The target was the DSBA-like thioredoxin domain-containing protein from Providencia: MSKTTLHYIYDPLCGWCYAASPLIEIADAHPNIELVLHGGGMLAGESRLHMNAQFREHIKQSDKRITAMTGQVFGDDYLKMLEEPDLVLDSAPPLQAILAAEKEQKALTMLRTLQHAHYVLGLHVNDPLVLAQLAQDIGLDEMQYQKNYAHFQGAALDEHIGYSRQLLTQSGASGFPTLLVEQPDHWSRIPLQNYLGDSEKWHRFLETLIAKNN

The starting design was a minibinder of 94 residues: QRRALAALNLVFFHFGFDDREELVEFLAKMMFEEGPRVLAEAVGDPELTPEGLRRFLMRNRERFERMGFDEEELEELIEKTWRRIEELQEEARR

A model of the two together, with the target as the first chain:
């Protein structure tokens, strides 16, 4: 029986969210934790990233730090994708796919699959055909997925992003990833950064957290 | 396209507790290479000046504060970034 609700404020194209993925998977697997995902749209719409040399260099340096801290893999095909002269990183289509998968109770499964597709396989996750294939790979019904995907374009997506950004602001956090513990009167931040790359420390923290919320 | 917004989102979400000298270098190079377009979009004036840079960064004061910048630290970031822009401009003239 789940007794502790955690709210994960993230973006599918945020490298530090990929760094946090092992910690989020551990939390989600715990029988006394319920995880709720809130997509922030870091690179959505007007904020989508048209790659240039400066952004590329920064991303590569940040990715190296993530590997050094966590052991997360950035694949050779992803590194090749970063060199594409016209690459656009757009958080909106992958967020639509995650929300569509959420209707089938597979939001985190879709996020994990998307992160692998992007950071390891170098697939263009702003392409709806790529996203549809990922949805099939995790077992979603094709017709239901396409219906839900279409529903979350435009205003519905903007509403979801707006709520996520409101939560982030109210929490006092600066950006993604942010993890919050739901409590009766208030929500508190988990300092997720302190646990990156240290699953054992994370397991111990989660057990303490669950014991306190009982 | 809002290059300014994408650049700032990348800064805020990819740096965490990054070395502040790395942040200065990233901002300076971005402004040196794309400053007129960024400033035209963000503050309505494409001229790359200390005042333009300040207005651009100060529009995001609340986000910097959430990263742990106090007022003095944000002023220092602005000043160091401008000095680095000047160095890049001088190097390019040689």

The site comprised a target loop carrying M42, E46, S47 and L49, a helical stretch presenting Q54, F55, H58 and R65, and another loop at S174 to F176. The binder's first helix lay against both loops and target F55, while its second helix met the helical stretch. All structures and binding effects described here were predicted by computation, and none was measured at the bench. Each mutant was built on the current lead, initially the starting design, and compared with it.

## Mutant 1: Q1S

Q1S shortened the binder's first residue, which had grazed target H50. The mutant underperformed in silico and was set aside. It could not be placed reliably on the target, and so faint a contact did not explain the loss.

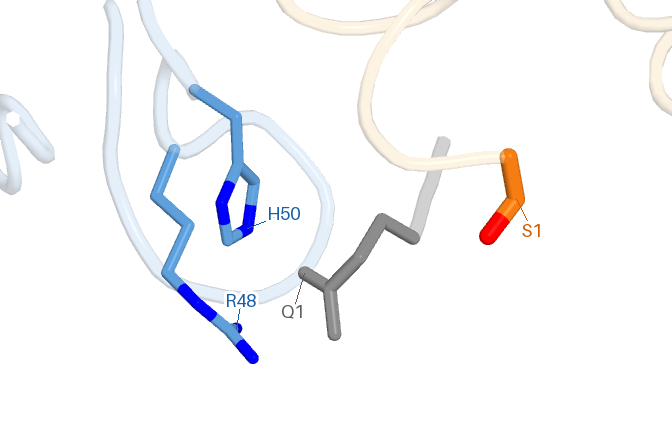
Q1S overlaid on the earlier pose, with the old side chain gray, the new one orange, and target R48 and H50 blue. In every panel, a dashed line is a polar contact in that particular model; the text goes by what most predictions agree on, which may be fewer bonds.

## Mutant 2: Q1S, N9S, H14Y

Q1S was joined by N9S and H14Y in the first helix. Binder N9 had hydrogen-bonded to target S47 and the M42 backbone, while binder H14 had brushed target C14, G15, W16, H58 and S62. The calculation disfavored the combination, leaving its placement uncertain. Serine may have been too short for asparagine's hydrogen bonds, but that swap was not isolated.

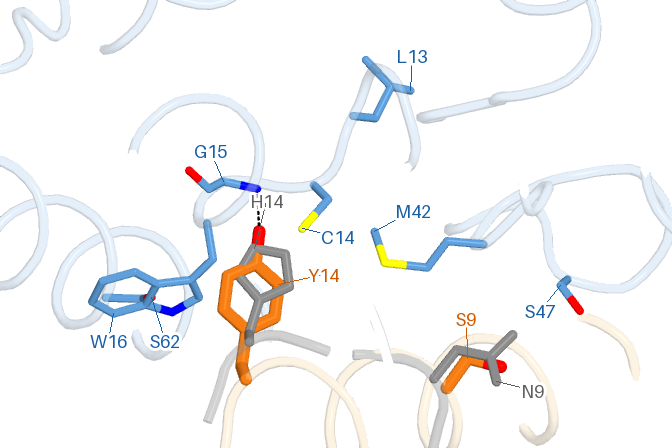
H14Y and N9S near target C14, W16, M42 and S47.

## Mutant 3: Q1A, A6M

Q1A trimmed the side chain near target H50, and A6M enlarged a first-helix alanine that had rested on target L49. The pair was predicted to destabilize the complex. No dependable arrangement emerged; crowding by methionine and loss of the glutamine were both possible causes.

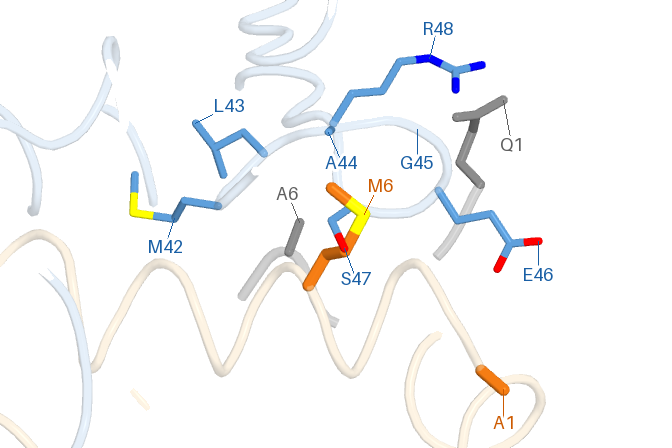
A6M and Q1A overlaid on the earlier pose, beside target M42 through R48.

## Mutant 4: R66H

In the binder's third helix, R66H replaced an arginine that had leaned against target S174. This mutant underperformed in silico, with no reliable binding geometry. Histidine perhaps lacked the reach or charge of arginine.

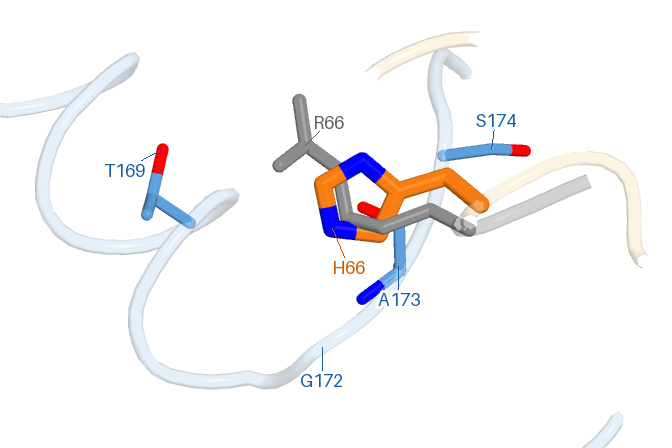
R66H overlaid on the earlier pose, near target T169 and S174.

## Mutant 5: Q1N, H14F, G52D

Q1N shortened the amide near target H50, and H14F removed polarity beside target C14 and W16. G52D changed a third-helix glycine with no steady target partner. The set was disfavored by the calculation, so the starting design remained the current lead. Without a trustworthy model of the complex, the swaps could not be told apart.

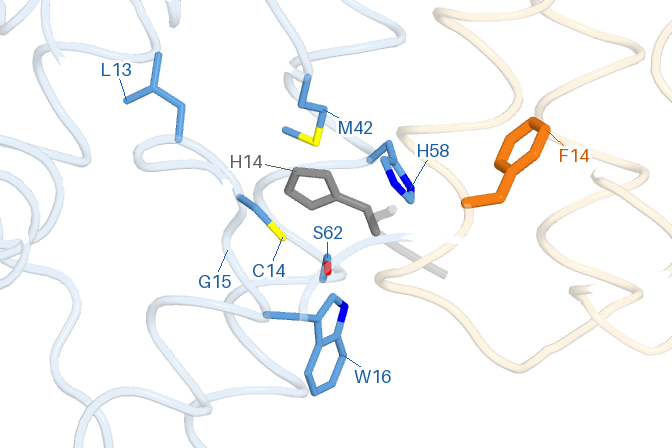
H14F overlaid on the earlier pose, among target C14, W16, M42 and H58.

## Mutant 6: A7L, L10F

A7L and L10F enlarged two first-helix residues that had both rested against target F55. Together they were predicted to stabilize the complex, and the mutant became the current lead.

Binder F10 reached target L49, F55, H58 and I59, whereas binder L7 only skimmed F55. Binder M30 gained contact with target Q54 and F55, and binder A6 lost target L49. The aromatic ring probably filled this largely hydrophobic patch better than leucine, although neither swap was tested alone.

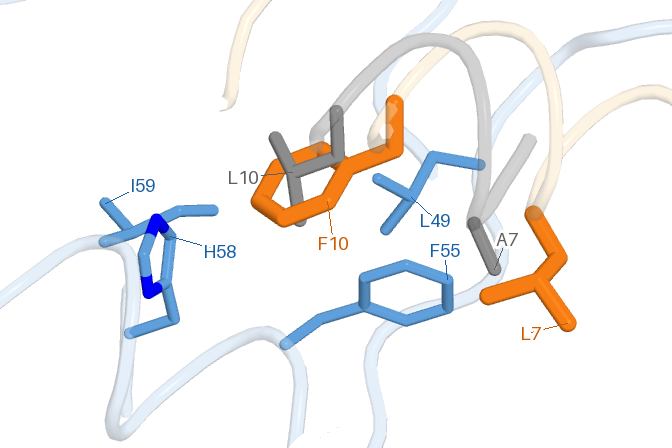
L10F and A7L with target L49, F55, H58 and I59.

## Mutant 7: F13H, F17I, K29Y

F13H altered a first-helix ring nestled among target M42, R165, L168, G175 and F176. F17I changed a loop residue lying on target W16, and K29Y a second-helix residue at the fringe of target Q54 and E57. The calculation strongly disfavored the mutant and gave it no clear placement. A polar histidine in mostly nonpolar surroundings was a plausible cause, though the other swaps may have contributed.

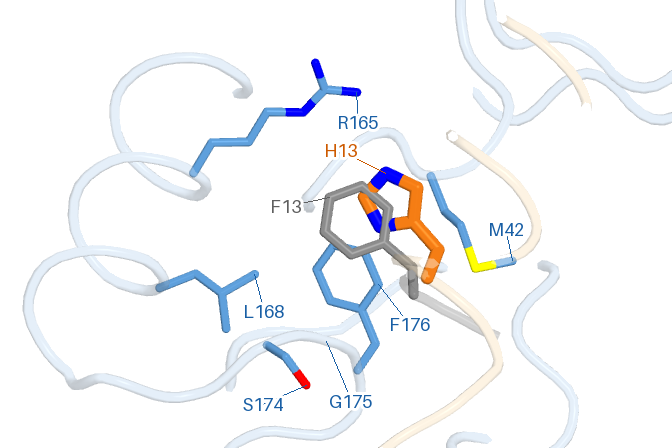
F13H among target M42, R165, L168 and F176.

## Mutant 8: F15G

F15G removed a side chain that had pressed against target H58 from the loop after the binder's first helix. In silico, this mutant outperformed the current lead by a wide margin and replaced it.

The backbone of binder G15 now hydrogen-bonded to target H58. Binder D18 also settled against target R65, and binder R66 against target S174. Glycine's small size and backbone freedom likely let the loop fit more closely, trading a bulky contact for a polar one.

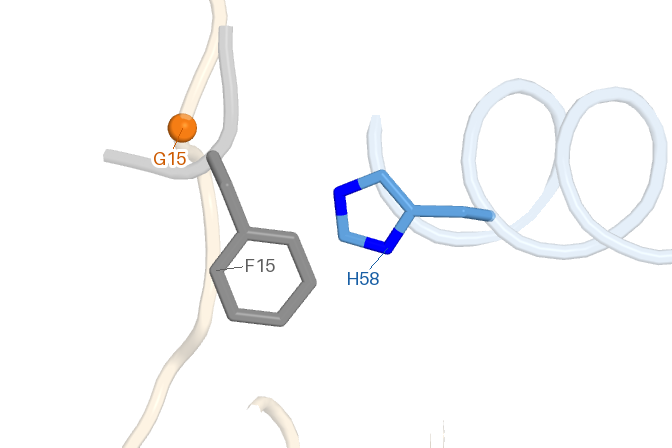
F15G beside target H58.

## Mutant 9: F10T, G16T

F10T removed the ring that had met target L49, F55, H58 and I59. G16T added a branched side chain where the binder's loop backbone had hydrogen-bonded to target R65. A large destabilization was predicted, and the new contacts were unresolved. Threonine may have underfilled the hydrophobic patch, constrained the loop, or both.

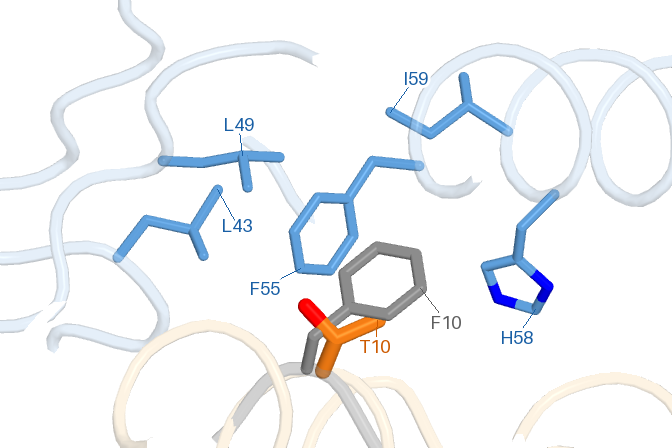
F10T facing target L49, F55, H58 and I59.

## Mutant 10: R2N

R2N replaced an arginine that had lain against target E46, forming a salt bridge and a backbone-to-backbone hydrogen bond with it. The swap was favored by the calculation and carried forward.

Binder N2 kept the contact and the backbone bond without the salt bridge. Its neighbor R3 gained a hydrogen bond to the target H50 backbone and a contact with target F55. The charge pair thus appeared dispensable, perhaps because the binder's N-terminus settled better without it.

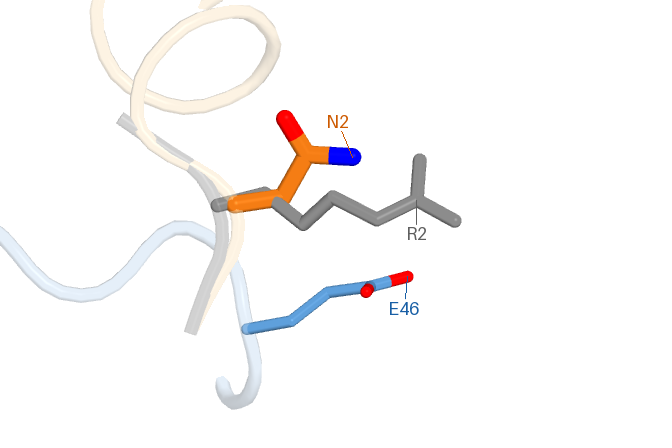
R2N beside target E46.

## Mutant 11: L5R, F10A

L5R put a charge on a first-helix position that had touched target E46 and S47, while F10A removed the ring lying on target F55, H58 and I59. The mutant severely underperformed in silico and had no dependable orientation. An emptied hydrophobic patch would fit the F10T result, but both mutants carried a second swap.

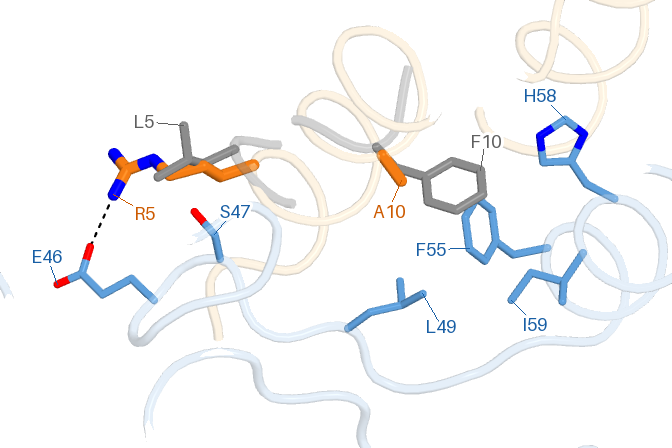
F10A and L5R with target E46, S47, F55, H58 and I59.

## Mutant 12: G16P, F26V, E33S

G16P changed the glycine whose backbone had bonded to target R65. In the second helix, F26V shrank a residue spanning target Q54, F55 and H58, and E33S shortened one lightly touching Q54. These swaps were predicted to destabilize the complex greatly, and no reliable structure resulted. Proline, which is rigid and lacks an amide hydrogen, could have disturbed the loop, while valine probably covered less surface than phenylalanine.

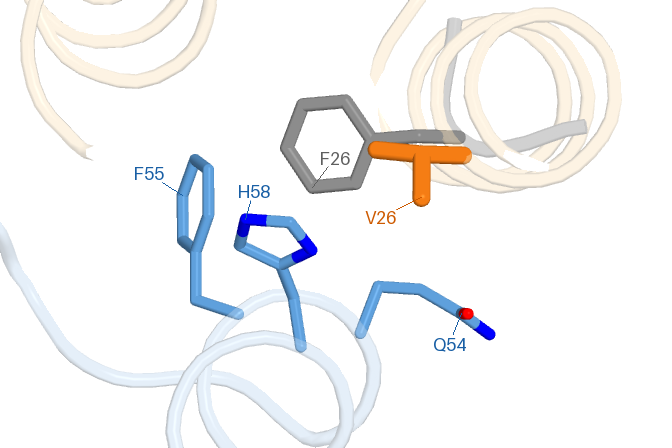
F26V opposite target Q54, F55 and H58.

## Mutant 13: R3L, F12E, D18E

R3L replaced the arginine that had engaged target F55 and the H50 backbone. F12E changed a ring at the edge of target S174 and G175, and D18E lengthened an acid paired with target R65. The calculation favored this mutant, making it the current lead.

Binder L3 retained target F55 but lost the hydrogen bond, binder E12 stayed peripheral, and binder E18 preserved the salt bridge. Binder H14 and E33 gained contacts with target C14 and Q54, respectively, while binder K29, E34 and R66 lost theirs with target Q54, N52 and G172. This mixed exchange pointed to no single cause.

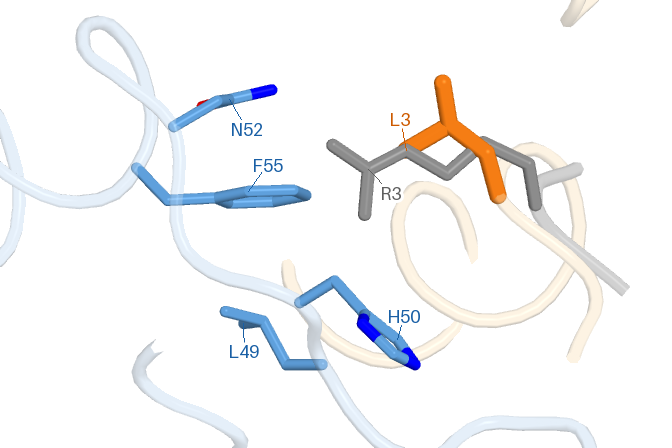
R3L near target L49, H50, N52 and F55.

## Mutant 14: F26M

F26M substituted a flexible chain for the ring that had covered target Q54, F55 and H58. It underperformed the current lead in silico. Methionine kept target Q54 and F55 but missed H58, and binder E18 lay less snugly against target R65. As the valine mutant had suggested, a broad ring seemed better suited to this surface.

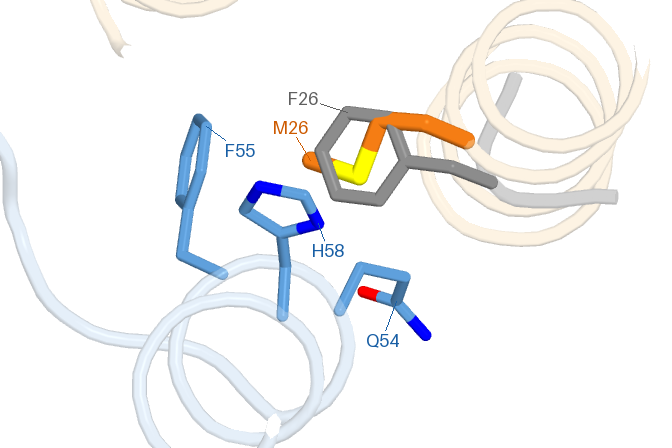
F26M opposite target Q54, F55 and H58.

## Mutant 15: F10D, E22R, R66M

F10D put an acid in place of the ring among target L49, F55, H58 and I59. E22R reversed a second-helix charge paired with target R65, and R66M changed a residue skirting target T169 and S174. The mutant was heavily disfavored by the calculation and was not kept.

The binder adopted a different pose: its D10 hydrogen-bonded to target W16 and S62, its R22 to target N194 and the Q193 backbone, and its M66 touched target S174. A charge in the hydrophobic patch and repulsion from target R65 may both have made the earlier pose untenable.

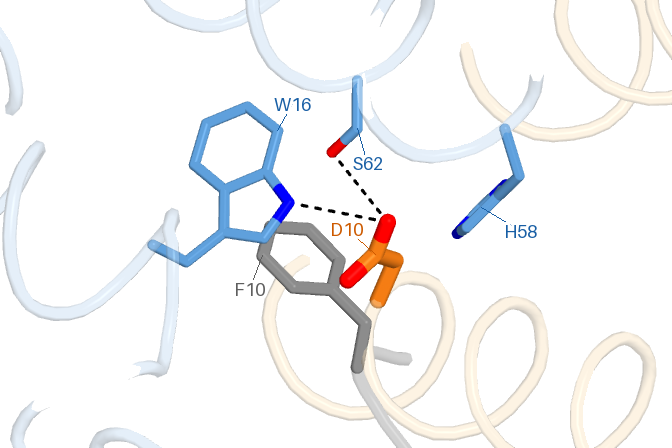
F10D near target W16, H58 and S62, with the old binder overlaid on the new pose.

## The final design and the target's preferences

Mutant 13 was the best overall and far outperformed the start in silico. It carried R2N, R3L, A7L, L10F, F12E, F15G and D18E.

Its sequence was: QNLALALLNFVEFHGGFEDREELVEFLAKMMFEEGPRVLAEAVGDPELTPEGLRRFLMRNRERFERMGFDEEELEELIEKTWRRIEELQEEARR

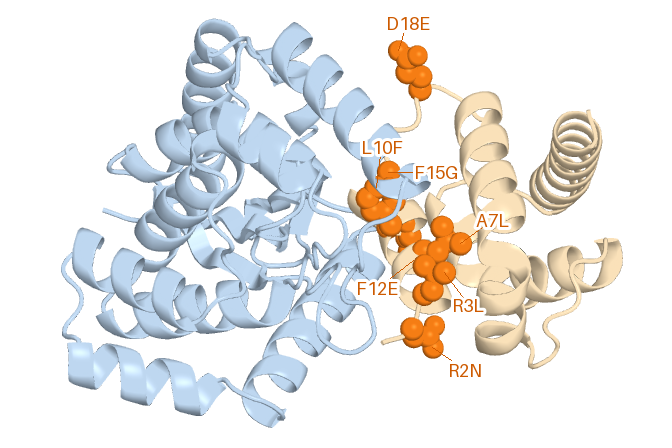
The final complex, with the target pale blue, the binder pale orange, and side chains that differ from the start as orange spheres.

The predictions favored phenylalanine at three binder positions: 10 against target L49, F55, H58 and I59; 13 against target M42, L168 and F176; and 26 across target Q54, F55 and H58. Of these, only position 26 was probed by a lone swap. Binder L3, L7 and M30 completed the nonpolar cover over target F55.

Around this core, the favored designs had glycines at binder positions 15 and 16, bonding through the backbone to target H58 and R65, and acids at 18 and 22 pairing with R65. Binder N2 and N9 hydrogen-bonded to the target loop carrying M42, E46 and S47.

The calculations argued against replacing binder Q1 with serine or R66 with histidine. Mostly through combined swaps, they also disfavored smaller or polar residues at the three aromatic positions, threonine or proline at position 16, and a positive charge facing target R65.